Tuning a minibinder against a bacterial J domain-containing protein

The target was a bacterial J domain-containing protein, modelled with this sequence: MLLAELEIFHSRSAQPTRRVALGQLVLPVEPAPGLGGVLLGAVVARHALDLASDDITGLRRLIIDIGAGRRVVQPRIRHRYQVDRHGLAVSTHRLIGEGEEMSFEFAERGGDLAQVLGAIYAVERLDQQHRSSIADVLIKALRWKGPIGPSMVAFLAGAQSSSLAALADPRAWALERLGFSDSETSPSSREVSRRYRQQMRSVHPDHGGDHEDASAAIRELAEARRILTKS

The starting design was a 76-residue minibinder: SLLEDLRALRRELQANPGASYTLEGIKRAFALRVRFREEDPELFERERAKSYRRKPFTSAAKIVEALVRVLERHES

Predicted structure:
Amino acid sequence: MLLAELEIFHSRSAQPTRRVALGQLVLPVEPAPGLGGVLLGAVVARHALDLASDDITGLRRLIIDIGAGRRVVQPRIRHRYQVDRHGLAVSTHRLIGEGEEMSFEFAERGGDLAQVLGAIYAVERLDQQHRSSIADVLIKALRWKGPIGPSMVAFLAGAQSSSLAALADPRAWALERLGFSDSETSPSSREVSRRYRQQMRSVHPDHGGDHEDASAAIRELAEARRILTKS
Amino acid sequence: SLLEDLRALRRELQANPGASYTLEGIKRAFALRVRFREEDPELFERERAKSYRRKPFTSAAKIVEALVRVLERHES
């Protein structure tokens, strides 16, 4: 099931130009950073790996400026009058959900810089109130060195879980992870801490299971408690 | 009909605005967008070609409202 989509128009190899323009943008932005922010971060993480360090420095500055709402001098394509898309190729990137799992469908073609610039300029099209959290995701994505997948999503979103449920509805996920019923929507901090301690007993590292599975469960329980407790 | 189903989802999202950002709300809106593409691919592609001038669809409600407007314009 499609959850987010980014279309980037860029030069074809037979007719090279520096044109980058945006097509269809379906970018859910809430709860911050939203499924849209995750897709944009994934595109940056995938396509920034082979960029020169000078390009990365310039891209980081561009992301910060756009996140802050500052006017930026763009590469010629963003400010050019472009009524049609003749002479341009399309790269389409998608976030796909199936049950509780997510996957990315990245475009097969398109230069790395064009894809990164397209993702960054997509942030500029968002209302100001949404730009800061997504700009932060793109900054993190520039630093990502690992595989594109669950670990990257957790790194980008600041969560200890990469599941669709944790990303789309963190509070509902946290309540379920700590064993609260559907009717227990506003537990006190004391109730949350009690359930946390109960759940931690069942995932203790010396249960003889896989140490990495226990470590992941411990991180999820800690994140669930953090989400449900504020001060 | 597709238009009736879109109008029904729009009413649900108006009654519960938070649902527009849920995984289920987003999945339902995209499912109807896919159905639009299947039922009228020529109109779908013509409207998609104009999308580069629009703000991003940032919620299920925005997807649904855009589709309702397109289909209502094409009901003479």

All structures here, and all verdicts on whether an edit strengthened binding, weakened it or left it alone, came from computation rather than measurement.

The first mutant was R33A+P56A+T58F. In the binder's third helix, R33 formed a salt bridge with target E5. In a binder loop, P56 rested against target L25, L27, R125 and L126, while T58 touched target V29 and shared a backbone hydrogen bond with it. Predicted affinity fell sharply. No reliable pose emerged, and this mutant alone could not apportion the blame.

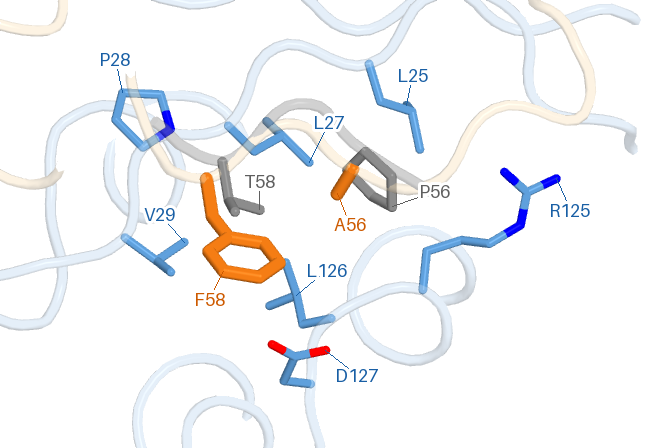
P56A and T58F near target L25, L27, V29, R125 and L126, with old side chains in gray, new ones in orange and target residues in blue. The close-ups each come from a single predicted structure, whose polar contacts are dashed; the text goes by what most predictions agree on, which may be fewer bonds.

P56I changed only the loop proline that nestled among target L25, L27, R125 and L126. The mutant was a poorer predicted binder than the start and could not be placed with confidence. Isoleucine is hydrophobic too, so proline's compact ring or its restraint on the backbone probably mattered.

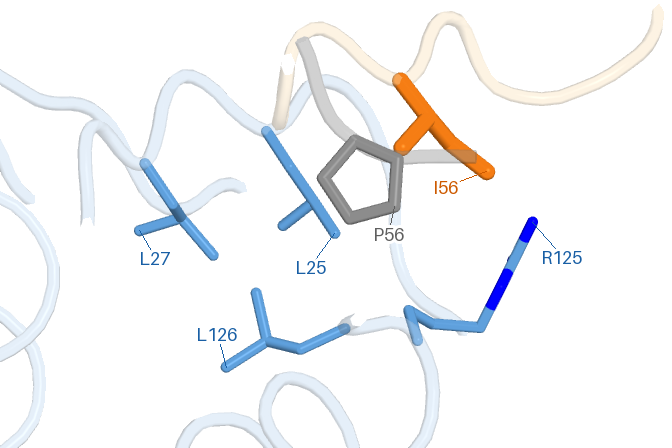
P56I beside target L25, L27, R125 and L126.

T58F, by itself, put an aromatic ring where the loop threonine met target V29. It underperformed badly in silico. There was no dependable pose to inspect, but phenylalanine may be too bulky for a spot where the two backbones come close enough to hydrogen bond.

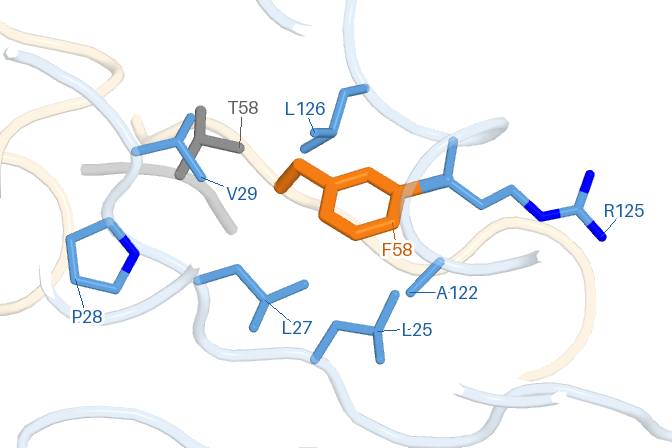
T58F with target L27, P28, V29 and L126.

I26V trimmed one carbon from a third-helix residue that leaned on target L3 and P28. Predicted affinity was lower, so the starting design stayed in place. The new contacts were uncertain, though valine plausibly fell short of filling this nonpolar patch.

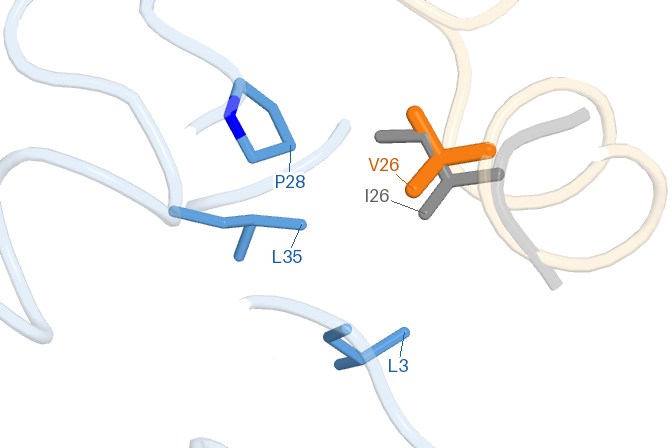
I26V near target L3, P28 and L35.

R54Q replaced a loop arginine that only grazed target R125. Predicted affinity rose, making this the best design so far. Q54 made a backbone hydrogen bond to target R125. Elsewhere, binder R33 gained a hydrogen bond to target Q24, and binder A49 lost its backbone bond to target R85. Removing a positive charge near a target arginine may have let the loop settle more comfortably.

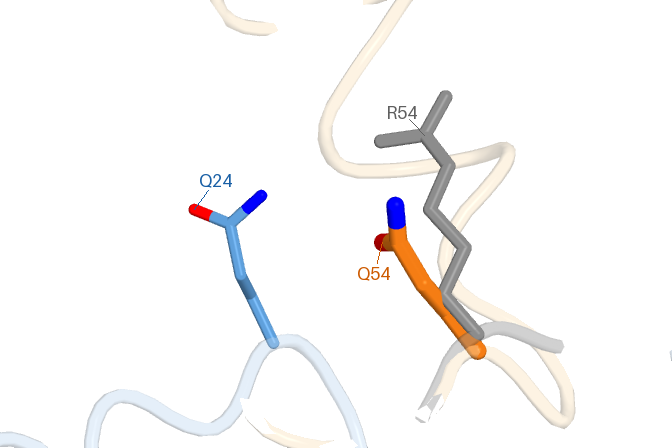
R54Q shown with target Q24.

On that background came I26N+R48P+Y52H. Binder I26 touched target L3 and P28, R48 in the fourth helix formed a salt bridge with target E7, and loop residue Y52 lay against target V83. The combination was far inferior by the score and gave no trustworthy pose. A polar group on a greasy patch, a proline in a helix and a smaller aromatic ring could each have contributed.

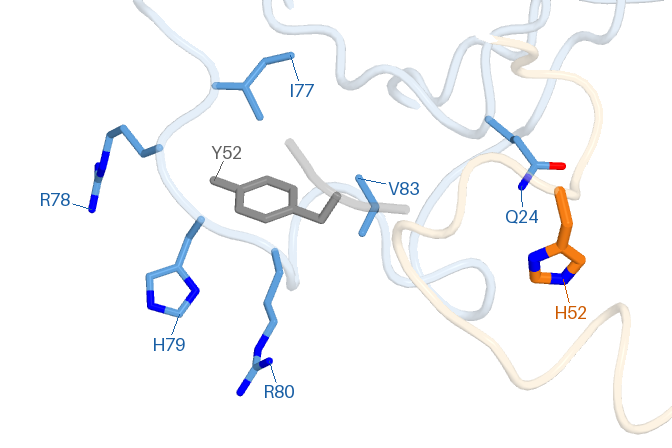
Y52H, with the mutant laid onto the earlier design's pose, near target Q24, H79, R80 and V83.

Y21R+S51T+R53V altered second-helix Y21, which touched target E30, fourth-helix S51, which hydrogen bonded to the backbone of target Q24, and loop residue R53, which brushed target R125. Predicted affinity fell. R21 gained a salt bridge with target E30, but T51 touched Q24 without the hydrogen bond, V53 had no lasting contact, and binder I26 lost target L3. Those losses may have outweighed the new charge pair.

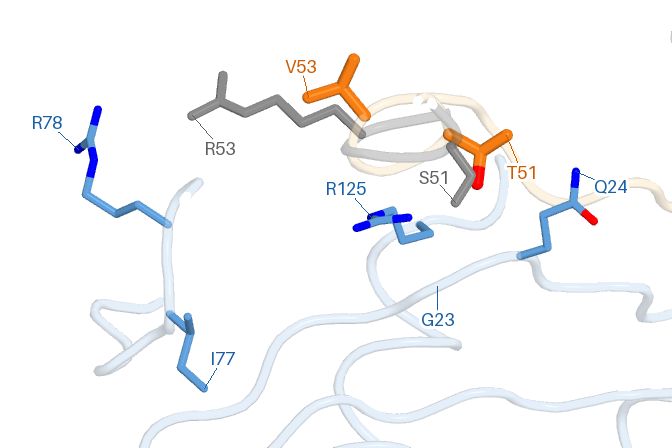
S51T and R53V near target G23, Q24 and R125.

T58I exchanged the loop threonine resting on target V29 for isoleucine. This mutant outperformed the best design so far in silico, and the edit was carried forward with R54Q. I58 touched the same valine. Isoleucine keeps threonine's branched shape but is wholly nonpolar, so it probably suited that neighbor without the bulk of phenylalanine's ring.

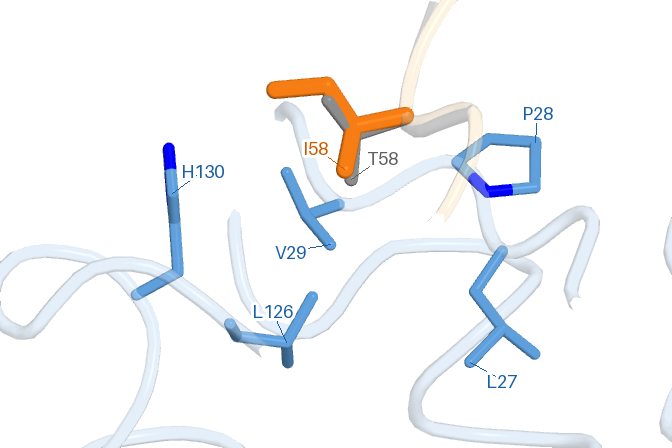
T58I beside target L27, P28, V29 and L126.

Next was R33K+S51R+I58V. Binder R33 engaged target E5 and Q24, S51 touched target Q24, and I58 sat on target V29. Predicted affinity was essentially unchanged, and the edits were not kept. K33 preserved both the salt bridge and the hydrogen bond, V58 still met V29, and R51 reached target G23 as well as Q24. Binder R48 and Y52 lost contacts with target R85 and V83, respectively. The conservative swaps seemed tolerable, although gains and losses could have cancelled.

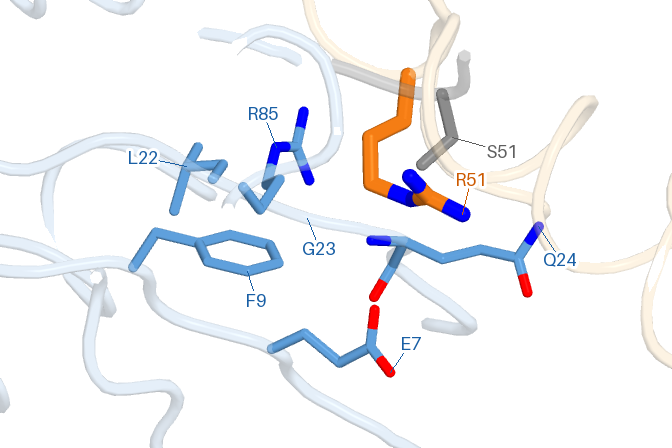
S51R near target E7, G23, Q24 and R85.

P56A, now as a single edit, shrank the loop residue lying among target L25, L27, R125 and L126. Predicted affinity was much lower. A56 gained a backbone hydrogen bond with target R125 but no longer reached L126. Next door, binder K55 lost its salt bridge with target D127 and sat against target R125, near the like charge of target R131. Together with P56I, this suggested that proline both fills the site and holds the loop in shape.

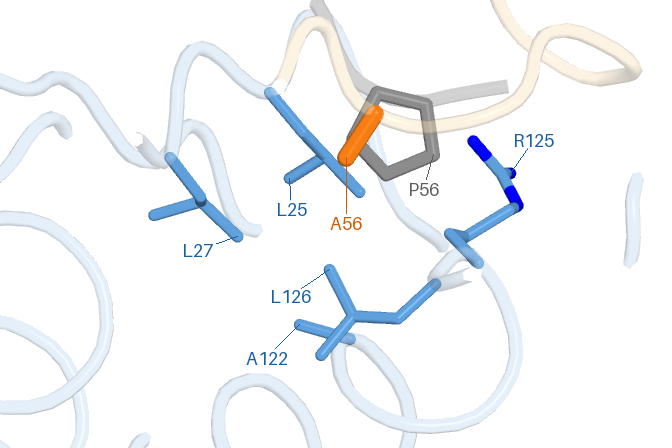
P56A among target L25, L27, A122, R125 and L126.

A49S added a hydroxyl to a fourth-helix alanine in faint contact with target R85. The result was a poorer predicted binder. S49 made a backbone hydrogen bond to R85, so the contacts did not explain the decline. Serine's weaker preference for helices is one possibility.

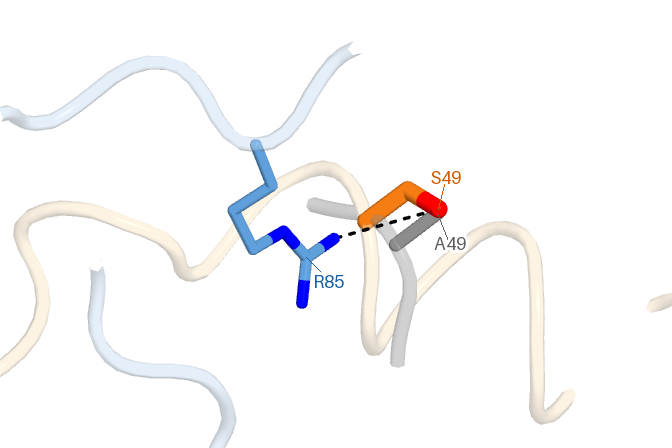
A49S beside target R85.

F30M changed a third-helix phenylalanine that covered target L2, L3, A4 and V26. Predicted affinity was higher, and M30 joined Q54 and I58 in the best design so far. Methionine kept target L2, L3 and V26 but not A4, and binder K27 lost its contact with target L3. The gain therefore may have come from a flexible side chain fitting this hydrophobic surface more easily than a rigid ring.

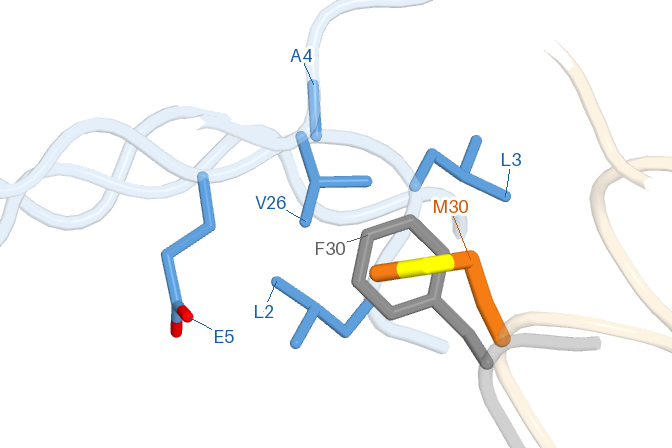
F30M against target L2, L3, A4 and V26.

F57P+I58T+S59N rewrote a stretch of the binder loop. F57 touched target Q24 and V26 and made backbone hydrogen bonds with target L25 and L27, I58 rested on target V29, and S59 had no stable partner. The mutant was superior by the score, and all three edits were kept. P57 retained the V26 contact and the L27 bond, though proline lacks the amide hydrogen that probably served L25. T58 touched V29 and bonded to its backbone, and both T58 and N59 hydrogen bonded to target E30. Binder K62 added a salt bridge to E30, while binder F44 and R48 came against target Q24. The polar network around E30 may explain why threonine worked here after isoleucine had displaced it, but no single edit could be credited.

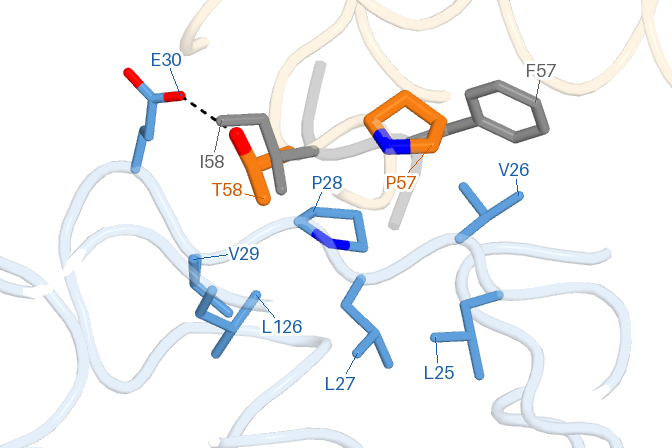
I58T and F57P along target V26, L27, V29 and E30.

In T22R+R33K+V34W, the edits fell on loop residue T22, which skimmed target D169, and on two third-helix residues: R33, which engaged target E5, Q24 and V26, and V34, which touched target L2. The mutant underperformed in silico. R22 still hardly met D169, K33 lacked the E5 salt bridge, and W34 found no consistent contact. Binder I26 lost target L35 and binder M30 lost target L3, although binder Y52 regained target V83. Since lysine had held the salt bridge in an earlier mutant, the large tryptophan may have disturbed how the helix sat, but it was not tested alone.

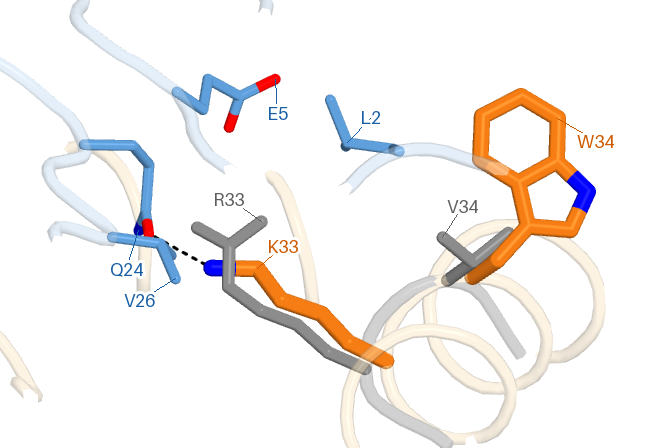
R33K and V34W near target L2, E5, Q24 and V26.

Y21F+L23Y+K55E involved binder Y21 on target E30, third-helix L23 on target L164 and A168, and loop residue K55, salt-bridged to target D127. Predicted affinity held about level, and the edits were set aside. F21 still touched E30. Y23 contacted target L3, G99 and L164, hydrogen bonding to the G99 backbone. E55 bonded to the backbone of D127 but put two negative charges close together, and binder R53 picked up target Y81. The new contacts may have offset the less favorable charge.

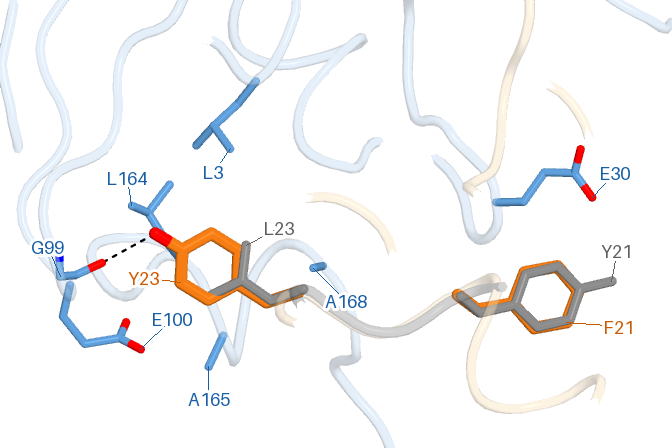
L23Y and Y21F with target L3, E30, G99, L164 and A168.

R53H swapped a loop arginine that made only glancing contact with target R125. It was about as good a predicted binder and was not adopted. H53 merely brushed target Y81 and R125, consistent with a position on the fringe of the interface.

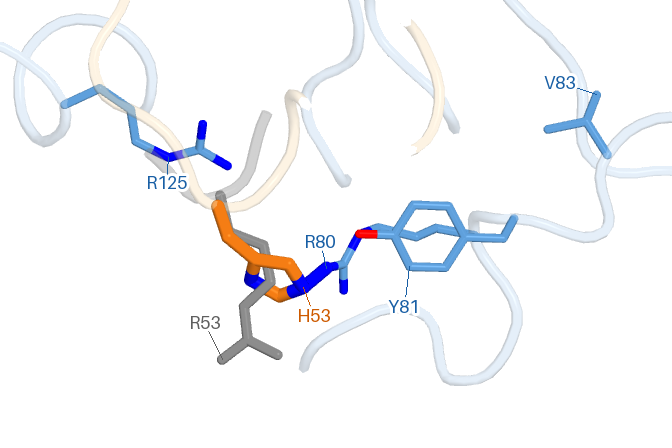
R53H near target R80, Y81, V83 and R125.

Y21H placed a smaller ring where the second-helix tyrosine lay against target E30. The two designs were about even in silico, so tyrosine stayed. H21 kept the contact and added a hydrogen bond to the E30 backbone, while binder F44 lost touch with target Q24. Either ring appeared adequate here.

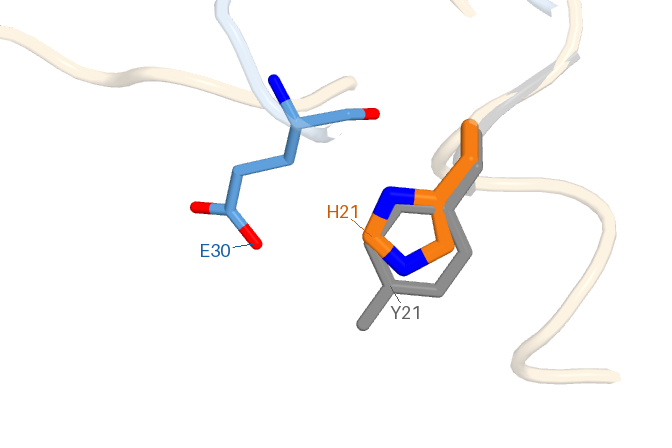
Y21H beside target E30.

The best design overall was the start plus F30M+R54Q+F57P+S59N, with position 58 back at its original threonine. It had a confidently modelled interface and was a far better predicted binder than the start.

Its sequence was: SLLEDLRALRRELQANPGASYTLEGIKRAMALRVRFREEDPELFERERAKSYRQKPPTNAAKIVEALVRVLERHES

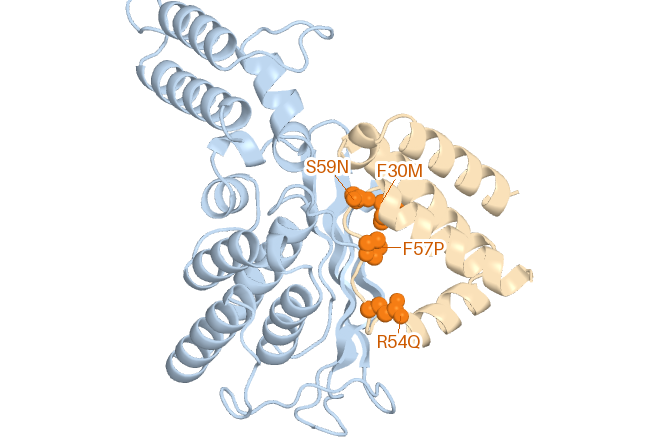
The whole final complex, with the target in pale blue, the binder in pale orange and side chains that differ from the start as orange spheres.

Against this target, the predictions favored a binder loop running closely along target L25 to E30. Binder position 56 needed proline, with neither alanine nor isoleucine an adequate substitute. Binder P57, T58 and N59 worked as a set, combining backbone hydrogen bonds with polar contacts to target E30, supported by binder K62. Position 58 accepted compact branched side chains but not phenylalanine. Near target R125, neutral glutamine was preferred to arginine at binder position 54.

The predictions also favored a well-fitted hydrophobic face on the binder's third helix, with isoleucine over valine at 26 and methionine over phenylalanine at 30. Around it, binder R33, R37, R48 and K55 supplied positive charges to target E5, E7 and D127, though none was tested alone. Binder positions 21 and 53 tolerated histidine, whereas serine at 49 was disfavored, as were the combinations carrying proline at 48 or tryptophan at 34. An added hydrogen bond or salt bridge did not reliably raise predicted affinity, so the safer course was to preserve the loop's shape and the helix's fit.